A protein surface crowded with glutamates, arginines and glutamines is an awkward one to cover. Each polar group that a binder buries gives up its water and needs a partner in return, while the few nonpolar patches must be fitted closely. A site of this kind, built from helices and loops on a DUF4365 domain-containing protein from Actinomycetes, was the target for a nanobody. Every structure and binding effect described here was predicted by computation, not measured.

Target sequence: MAADDYLLKSPDAGRMGKAAELLVAATCILQSRARINVSTSIIDDEGVDLVFHLREHAATLAVQVKARMSDGLVVKRQRFQANVRNSSFYPRRDLDMLFVYVDVTRGSIAQSWLVPSPDFEANTTVSAKGRRVFSASMSEGSHDKWSEYRLTEGELAPRVVQRLESGDL

Starting nanobody: QVQLQESGGGLVQAGGSLRLSCAASGSISSLSVWTWYRQAPGKQREWVATMYSSGLPVYASSVEGRFTLSRDNAKNTVYLQMNSLKPEDTAVYYCNLLSPKRSYWGQGTQVTVSS

A model of the two together, with the target as the first chain:
Amino acid sequence: MAADDYLLKSPDAGRMGKAAELLVAATCILQSRARINVSTSIIDDEGVDLVFHLREHAATLAVQVKARMSDGLVVKRQRFQANVRNSSFYPRRDLDMLFVYVDVTRGSIAQSWLVPSPDFEANTTVSAKGRRVFSASMSEGSHDKWSEYRLTEGELAPRVVQRLESGDL
Amino acid sequence: QVQLQESGGGLVQAGGSLRLSCAASGSISSLSVWTWYRQAPGKQREWVATMYSSGLPVYASSVEGRFTLSRDNAKNTVYLQMNSLKPEDTAVYYCNLLSPKRSYWGQGTQVTVSS
């Protein structure tokens, strides 16, 4: 249950979150054979963790990363669940929400969901505590409302390139 | 929607070659990305090679130099030429088409490399 993660504060939680961001950056660079460049925000007051672009391409794609680790207390239920604070959520065409499930034993992104922020807004509501909840099945056969955004291992970098080339950013 | 059909698998001796095909039925976006994956019995699915929409192929280090991707846009088909095959290349090979809105998967084709 994702609520157990909220009740169990880990002194390493911030470090594991940063590690997931670095893993996303490295994965995208390696899988694209360095077509993707990655930048980070020096001042992180808009919830943007990474910015992707292609060399000599004008478009950029900002992402907010939310990660869950394979050794976490709630991952055994085959569901990914994460909260996004509504007070720091400003949907726009060039911002995607990136949810990543990290296999900590292999050091790899086993699954992810890359969700345009307008679509995330349209498919979530704000709870009484001011949060939007992302909750998705990790099963490959799933047909939940997030299944069209689900990416298997190896699909993240190609999807980021598609987003940058689409002309919608 | 789009359906993918892999073909070209079979049994081959080590050092041999096979050419896999993946044909898409229906309309596909010009932004579509083709990927080959493989899965050996009891193992996790492994990325093999990706053809970006620009036509740029990229390969896993385990197959680079031995495998070659190509594409025929008129036939909506990608090919994986597999040379210098090794027993560790034995797997079911799956074709994936990543369109802007969704991912499509083929049913897989078996490749068996005997020593």

Residues are numbered sequentially along each chain, not by an antibody scheme. All substitutions were in the nanobody, and each trial was built on and compared with the best design so far, called the parent.

Trial 1, Y52F+N96D+L98I, ranked far worse than the starting design and gave no reliable pose. In the parent, Y52 of CDR2 lay against target P158 and V161, while in CDR3 N96 hydrogen-bonded to target E155 and L98 touched target P158, R159 and Q162. An aspartate facing E155 may have been repelled, but the three changes could not be separated.

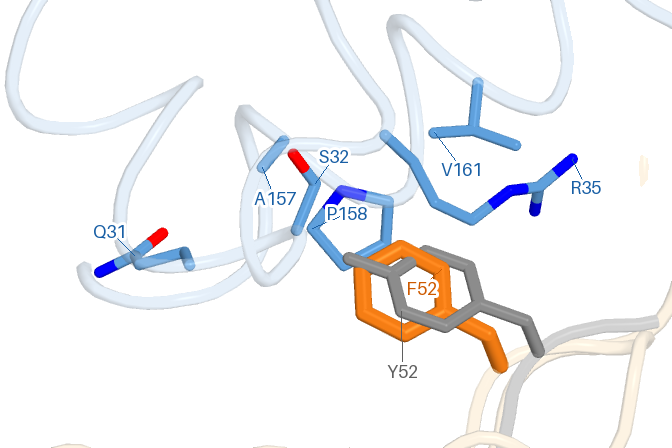
Y52F is shown near target P158 and V161, with the old side chain gray, the new one orange and target residues blue. Dashes in these pictures mark polar contacts in a single prediction; the text counts only contacts that most of the models share.

In trial 2, S32L+S53R+S103N was expected to be a much weaker binder, and its placement was uncertain. The binder's S32 in CDR1 had only grazed target Q162, but S53 in CDR2 and S103 in CDR3 had hydrogen-bonded to target E165 and E155, respectively. Replacing the serines put both bonds at risk.

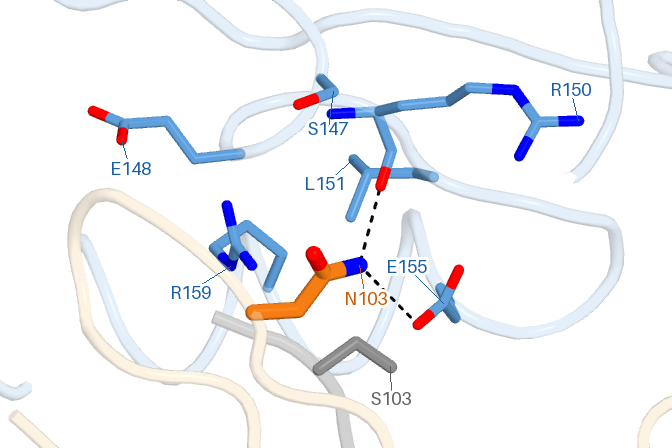
S103N is shown with target E148, R150, E155 and R159.

S103E, alone in trial 3, also ranked far worse, with no dependable pose. It replaced a hydroxyl bonded to target E155 with a second carboxylate, so repulsion between like charges was the probable cause.

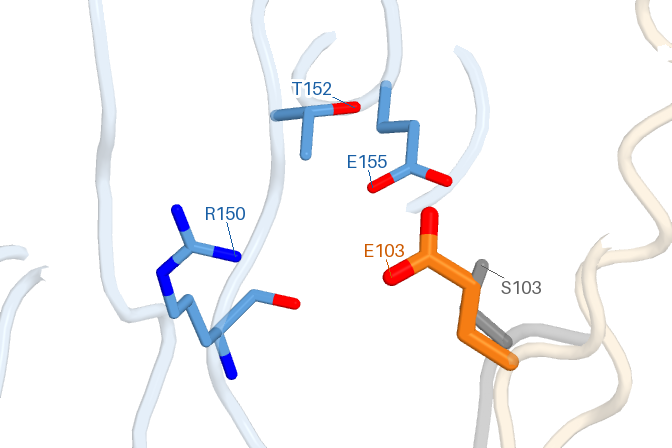
S103E, laid onto the earlier design's pose, is shown with target R150, T152 and E155.

Trial 4 combined V33W+S53Y+S99D and ranked far worse, leaving the binding geometry unresolved. V33 in CDR1 had rested on target P158 and Q162, S53 had bonded to target E165, and the backbone of S99 in CDR3 to target R159. Two large rings may have crowded the helix, although no single substitution could be blamed.

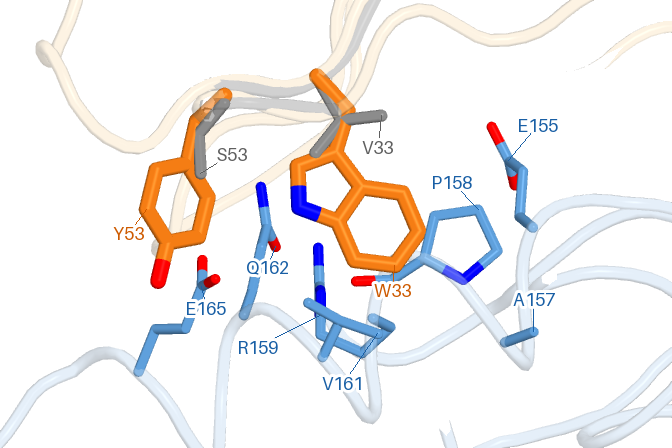
V33W and S53Y, laid onto the earlier design's pose, are shown with target P158, Q162 and E165.

For S32D+V33D+S53K in trial 5, the prediction was much weaker binding and no settled pose. Lysine might in principle have paired with target E165, but aspartate at 33 put a charge where valine had covered target P158, which is usually costly. The starting design remained the parent.

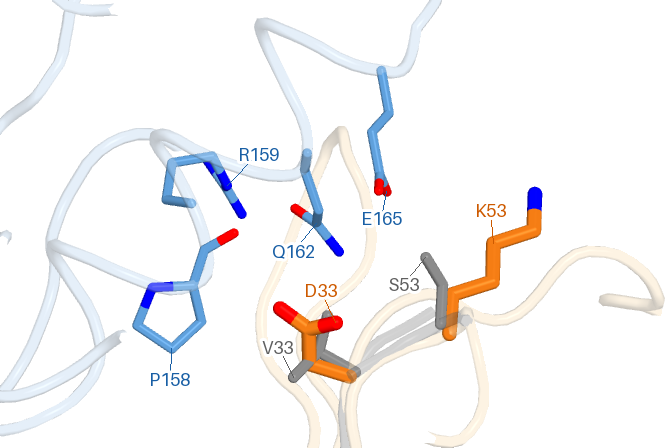
V33D and S53K, laid onto the earlier design's pose, are shown with target P158, Q162 and E165.

Trial 6, L31I+V33F+S103K, ranked far better. In CDR1, I31 kept the backbone hydrogen bond to target Q162 and extended its packing from target S166 to Q162 and E165. F33 added target E155 and R159 to the P158 and Q162 that valine had covered. K103 exchanged serine's hydrogen bond for a salt bridge to target E155 and made backbone-mediated bonds to target E148 and R150. Framework Y37 gained hydrogen bonds to target T152 and E155, while framework Q44 lost one to target R106. Broader packing and complementary charge probably both helped, and all three substitutions entered the new parent.

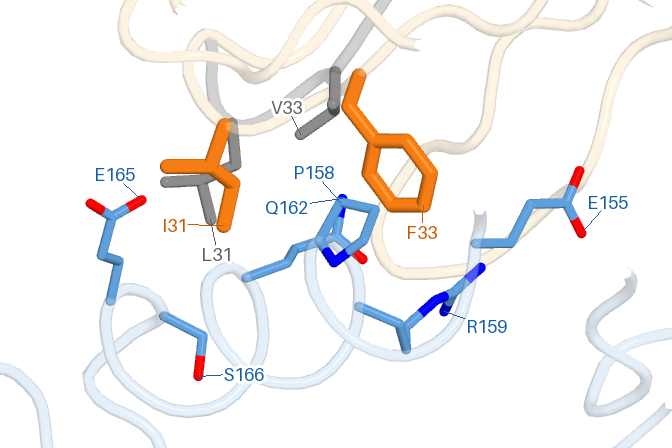
L31I and V33F are shown with target E155, P158, R159, Q162, E165 and S166.

With I31W+S53D+V58I, trial 7 was expected to be a much weaker binder. W31 kept the backbone bond but no longer packed against target Q162 or S166. D53 formed a salt bridge with target R35, yet sat close to the like charge of target E165, formerly serine's hydrogen-bond partner. In CDR2, I58 added target Q31 to valine's contact with target R33. The gains apparently did not offset the repulsion and lost packing.

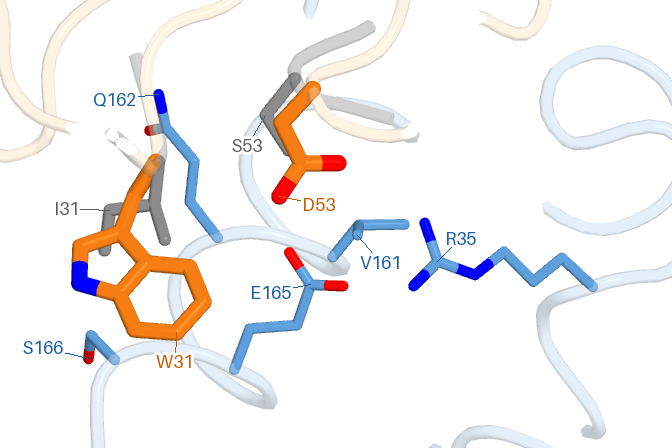
I31W and S53D are shown with target R35, Q162, E165 and S166.

Trial 8, F33Y+S54Y+R102K, ranked far worse and could not be placed reliably. S54 in CDR2 and R102 in CDR3 had only brushed target R35 and E148, respectively, whereas F33 was in close contact with the helix. An added hydroxyl there may have been hard to accommodate, but it was not tested alone.

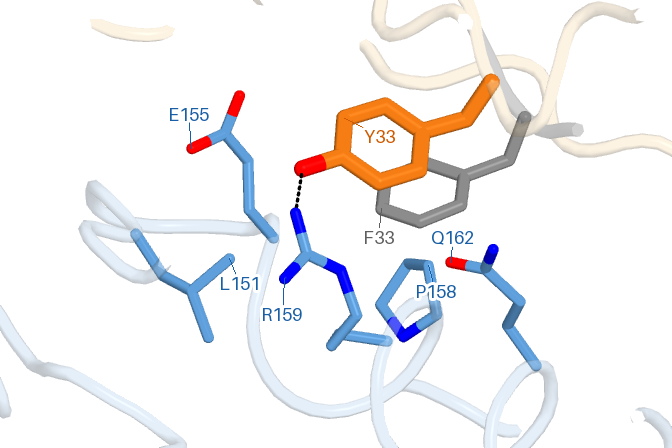
F33Y is shown with target L151, E155, P158, R159 and Q162.

On its own, S54D ranked far worse in trial 9. The aspartate turned a slight contact with target R35 into a salt bridge, but F33 left target E155 and R159 for V161, and Y37 lost its bond to target T152. In this parent, the new ion pair seemed to come at the expense of the fit elsewhere.

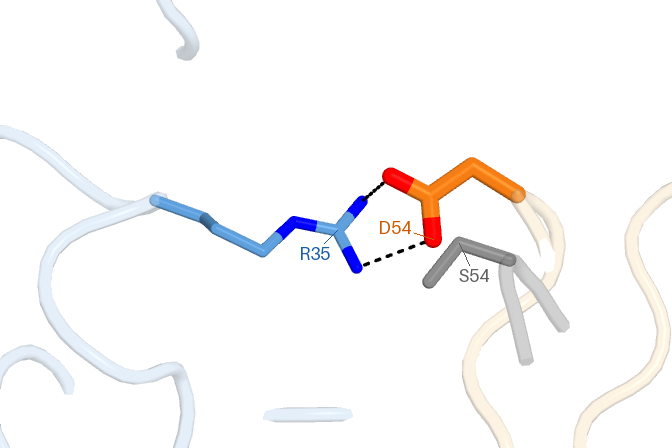
S54D is shown with target R35.

Y52S, in trial 10, was expected to be a stronger binder and became the parent. The tyrosine had bonded to the backbone of target Q31 and packed against target S32, A157, P158 and V161, of which serine kept only P158. Y37 also lost contacts, but framework W47 gained packing on target T152, and K103 gained packing on target E148 and a bond to the backbone of target S147. Removing the ring may have let the nanobody settle more favorably as a whole.

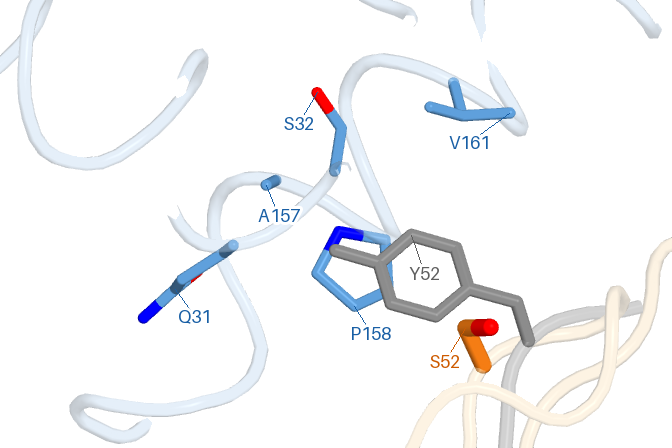
Y52S is shown with target Q31, S32, A157, P158 and V161.

Trial 11 introduced I31V+S53V+P100S, which ranked far worse. V31 lost packing against target E165 and S166, and V53, like the serine in this parent, scarcely reached target E165. In CDR3, P100 had made a backbone bond to target R159 and rested on target Q162, and serine kept little of either contact. Losing proline's rigidity may have loosened the loop.

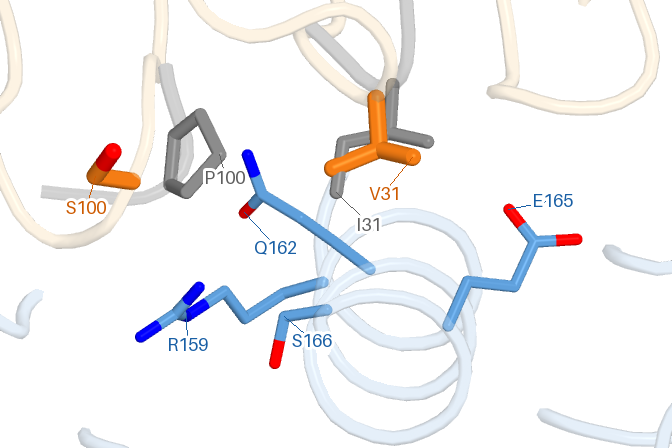
I31V and P100S are shown with target R159, Q162, E165 and S166.

R102V left the ranking about the same in trial 12, and the parent was kept. Arginine had only skimmed target E148, and valine made no consistent contact. Although Y37 and K103 each lost a hydrogen bond, the positive charge at 102 appeared dispensable.

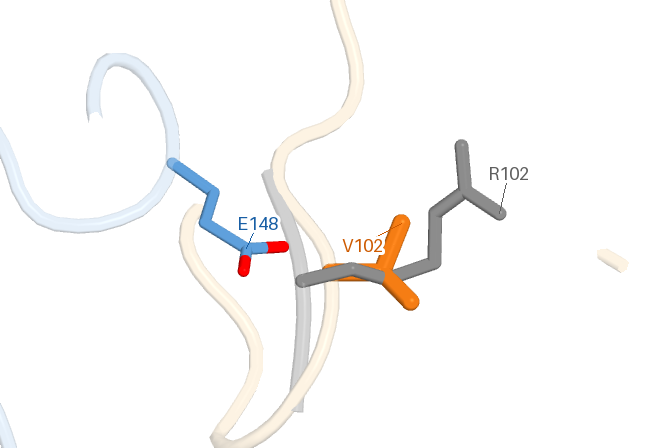
R102V is shown with target E148.

In trial 13, F33T ranked far worse, with no trustworthy pose. Phenylalanine had covered target E155, P158, R159 and Q162. Threonine was probably too small and polar to take over that packing.

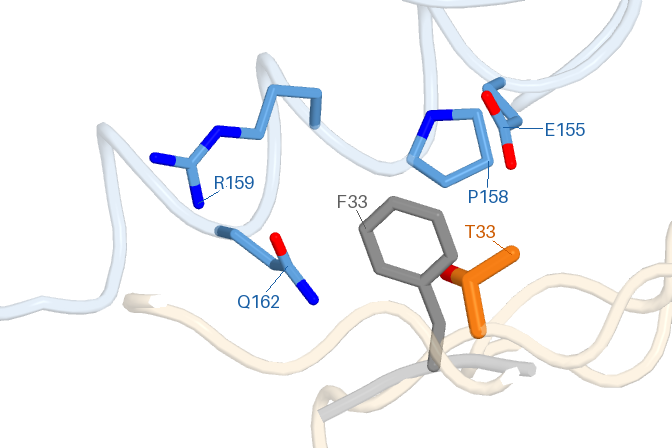
F33T is shown with target E155, P158, R159 and Q162.

Trial 14 tested S99D, which made little difference to expected binding and was not retained. Serine and aspartate both lay at the margin of target R159 and Q162, and no salt bridge formed. A nearby opposite charge evidently offered little without direct contact.

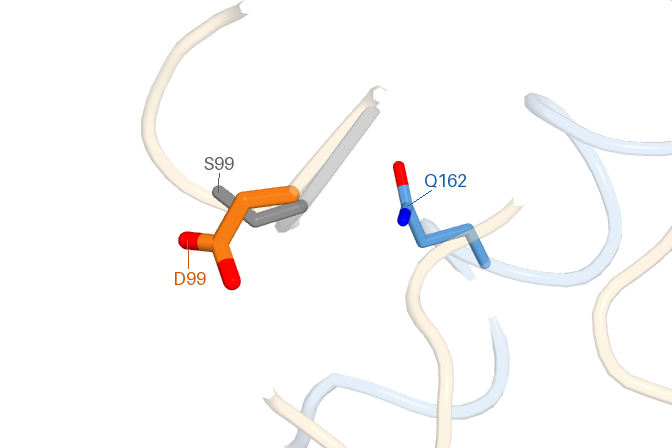
S99D is shown with target Q162.

R102P was expected to be a much weaker binder in trial 15, and no clear pose emerged. Since valine had been tolerated, losing arginine's slight contact with target E148 was an unlikely explanation. Proline restricts the backbone and lacks an amide hydrogen, so it may have distorted CDR3 next to K103.

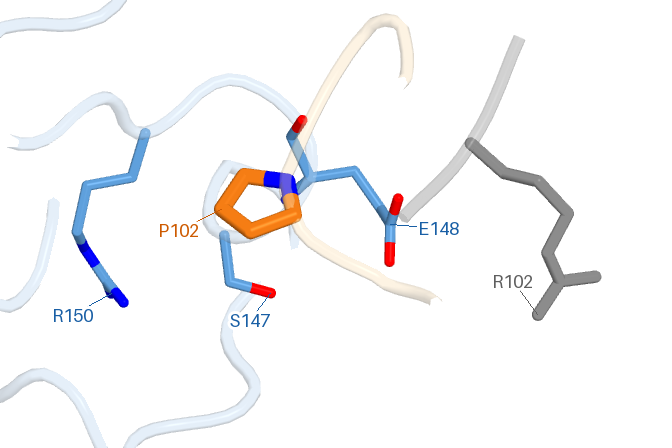
R102P, laid onto the earlier design's pose, is shown with target S147, E148 and R150.

Trial 16, F33I+S54D+L98M, ranked better and became the parent. I33 gave up target E155 but still covered target P158, R159 and Q162. M98 kept leucine's packing on target E155 and backbone bond to target Q162, and also reached target L151. D54 paired with target R35, where serine had made no lasting contact. S54D had fared badly in trial 9, so the changed side chains at 33, 52 and 98 may have made room for its salt bridge, although individual contributions remained unknown.

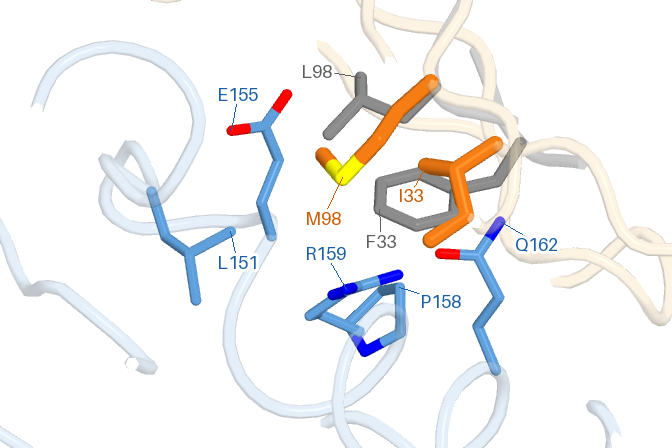
F33I and L98M are shown with target L151, E155, P158, R159 and Q162.

I31V alone ranked about level with the parent in trial 17 and was not carried forward. Valine kept the backbone bond and the packing on target Q162 and E165, while P100 took over the contact with target S166. This suggested that the loss in trial 11 owed more to S53V or P100S, though the parents differed.

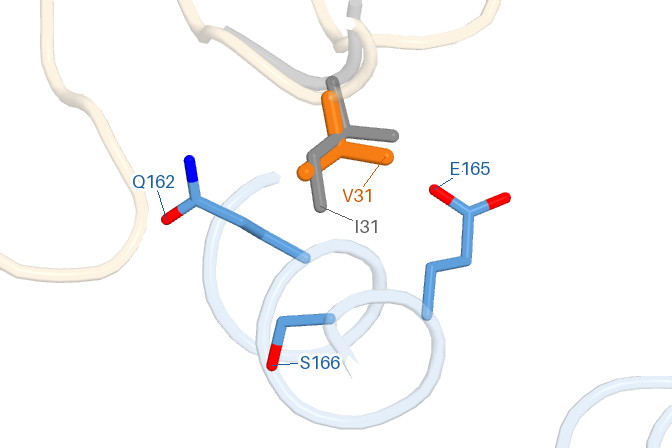
I31V is shown with target Q162, E165 and S166.

Trial 18, T35N+T50V+S52N, ranked far worse. In CDR1, N35 preserved threonine's hydrogen bond and packing with target E155, and N52 still touched target P158. In CDR2, however, V50 largely lost the packing that threonine had made on target G154 and E155. W47 and M98 lost contact with target E153 and E155, respectively. The fit appeared looser, but these modest changes did not fully explain the size of the drop.

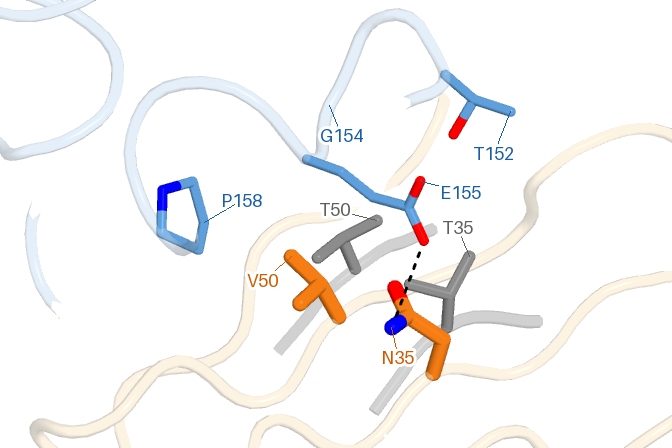
T50V and T35N are shown with target T152, G154, E155 and P158.

The best design was therefore that of trial 16, carrying L31I+V33I+Y52S+S54D+L98M+S103K. It ranked far better than the start, and its interface was predicted with confidence.

Final nanobody: QVQLQESGGGLVQAGGSLRLSCAASGSISSISIWTWYRQAPGKQREWVATMSSDGLPVYASSVEGRFTLSRDNAKNTVYLQMNSLKPEDTAVYYCNLMSPKRKYWGQGTQVTVSS

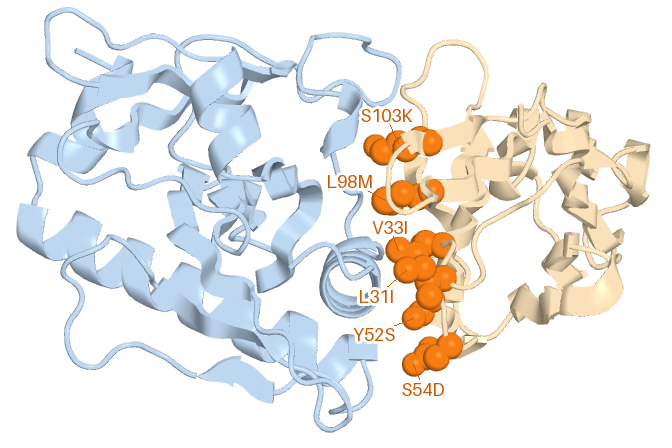
The final complex is shown with the target pale blue, the binder pale orange and side chains that differ from the start as orange spheres.

The predictions favored a binder that covered the target helix from E155 to S166 with nonpolar side chains: isoleucine or valine at 31, isoleucine or phenylalanine at 33, and methionine or leucine at 98. Backbone hydrogen bonds from binder positions 31, 98 and 100 engaged target Q162 and R159, while framework Y37 and W47 lay over the loop around target T152. Small polar residues filled out the interface, with binder T35 and T50 against target E155, S53 bonded to target E165, and serine preferred to tyrosine at 52. The favored charges were lysine at 103, near target E148 and E155, and aspartate at 54, opposite target R35, though both succeeded only in combinations and D54 was harmful alone in an earlier parent. Binder positions 99 and 102 tolerated some change. The clearest things to avoid were glutamate at 103, threonine at 33 and proline at 102. Combined substitutions also cautioned against other polar residues at 33, acids facing target E155 or E165, and replacing S53 or P100.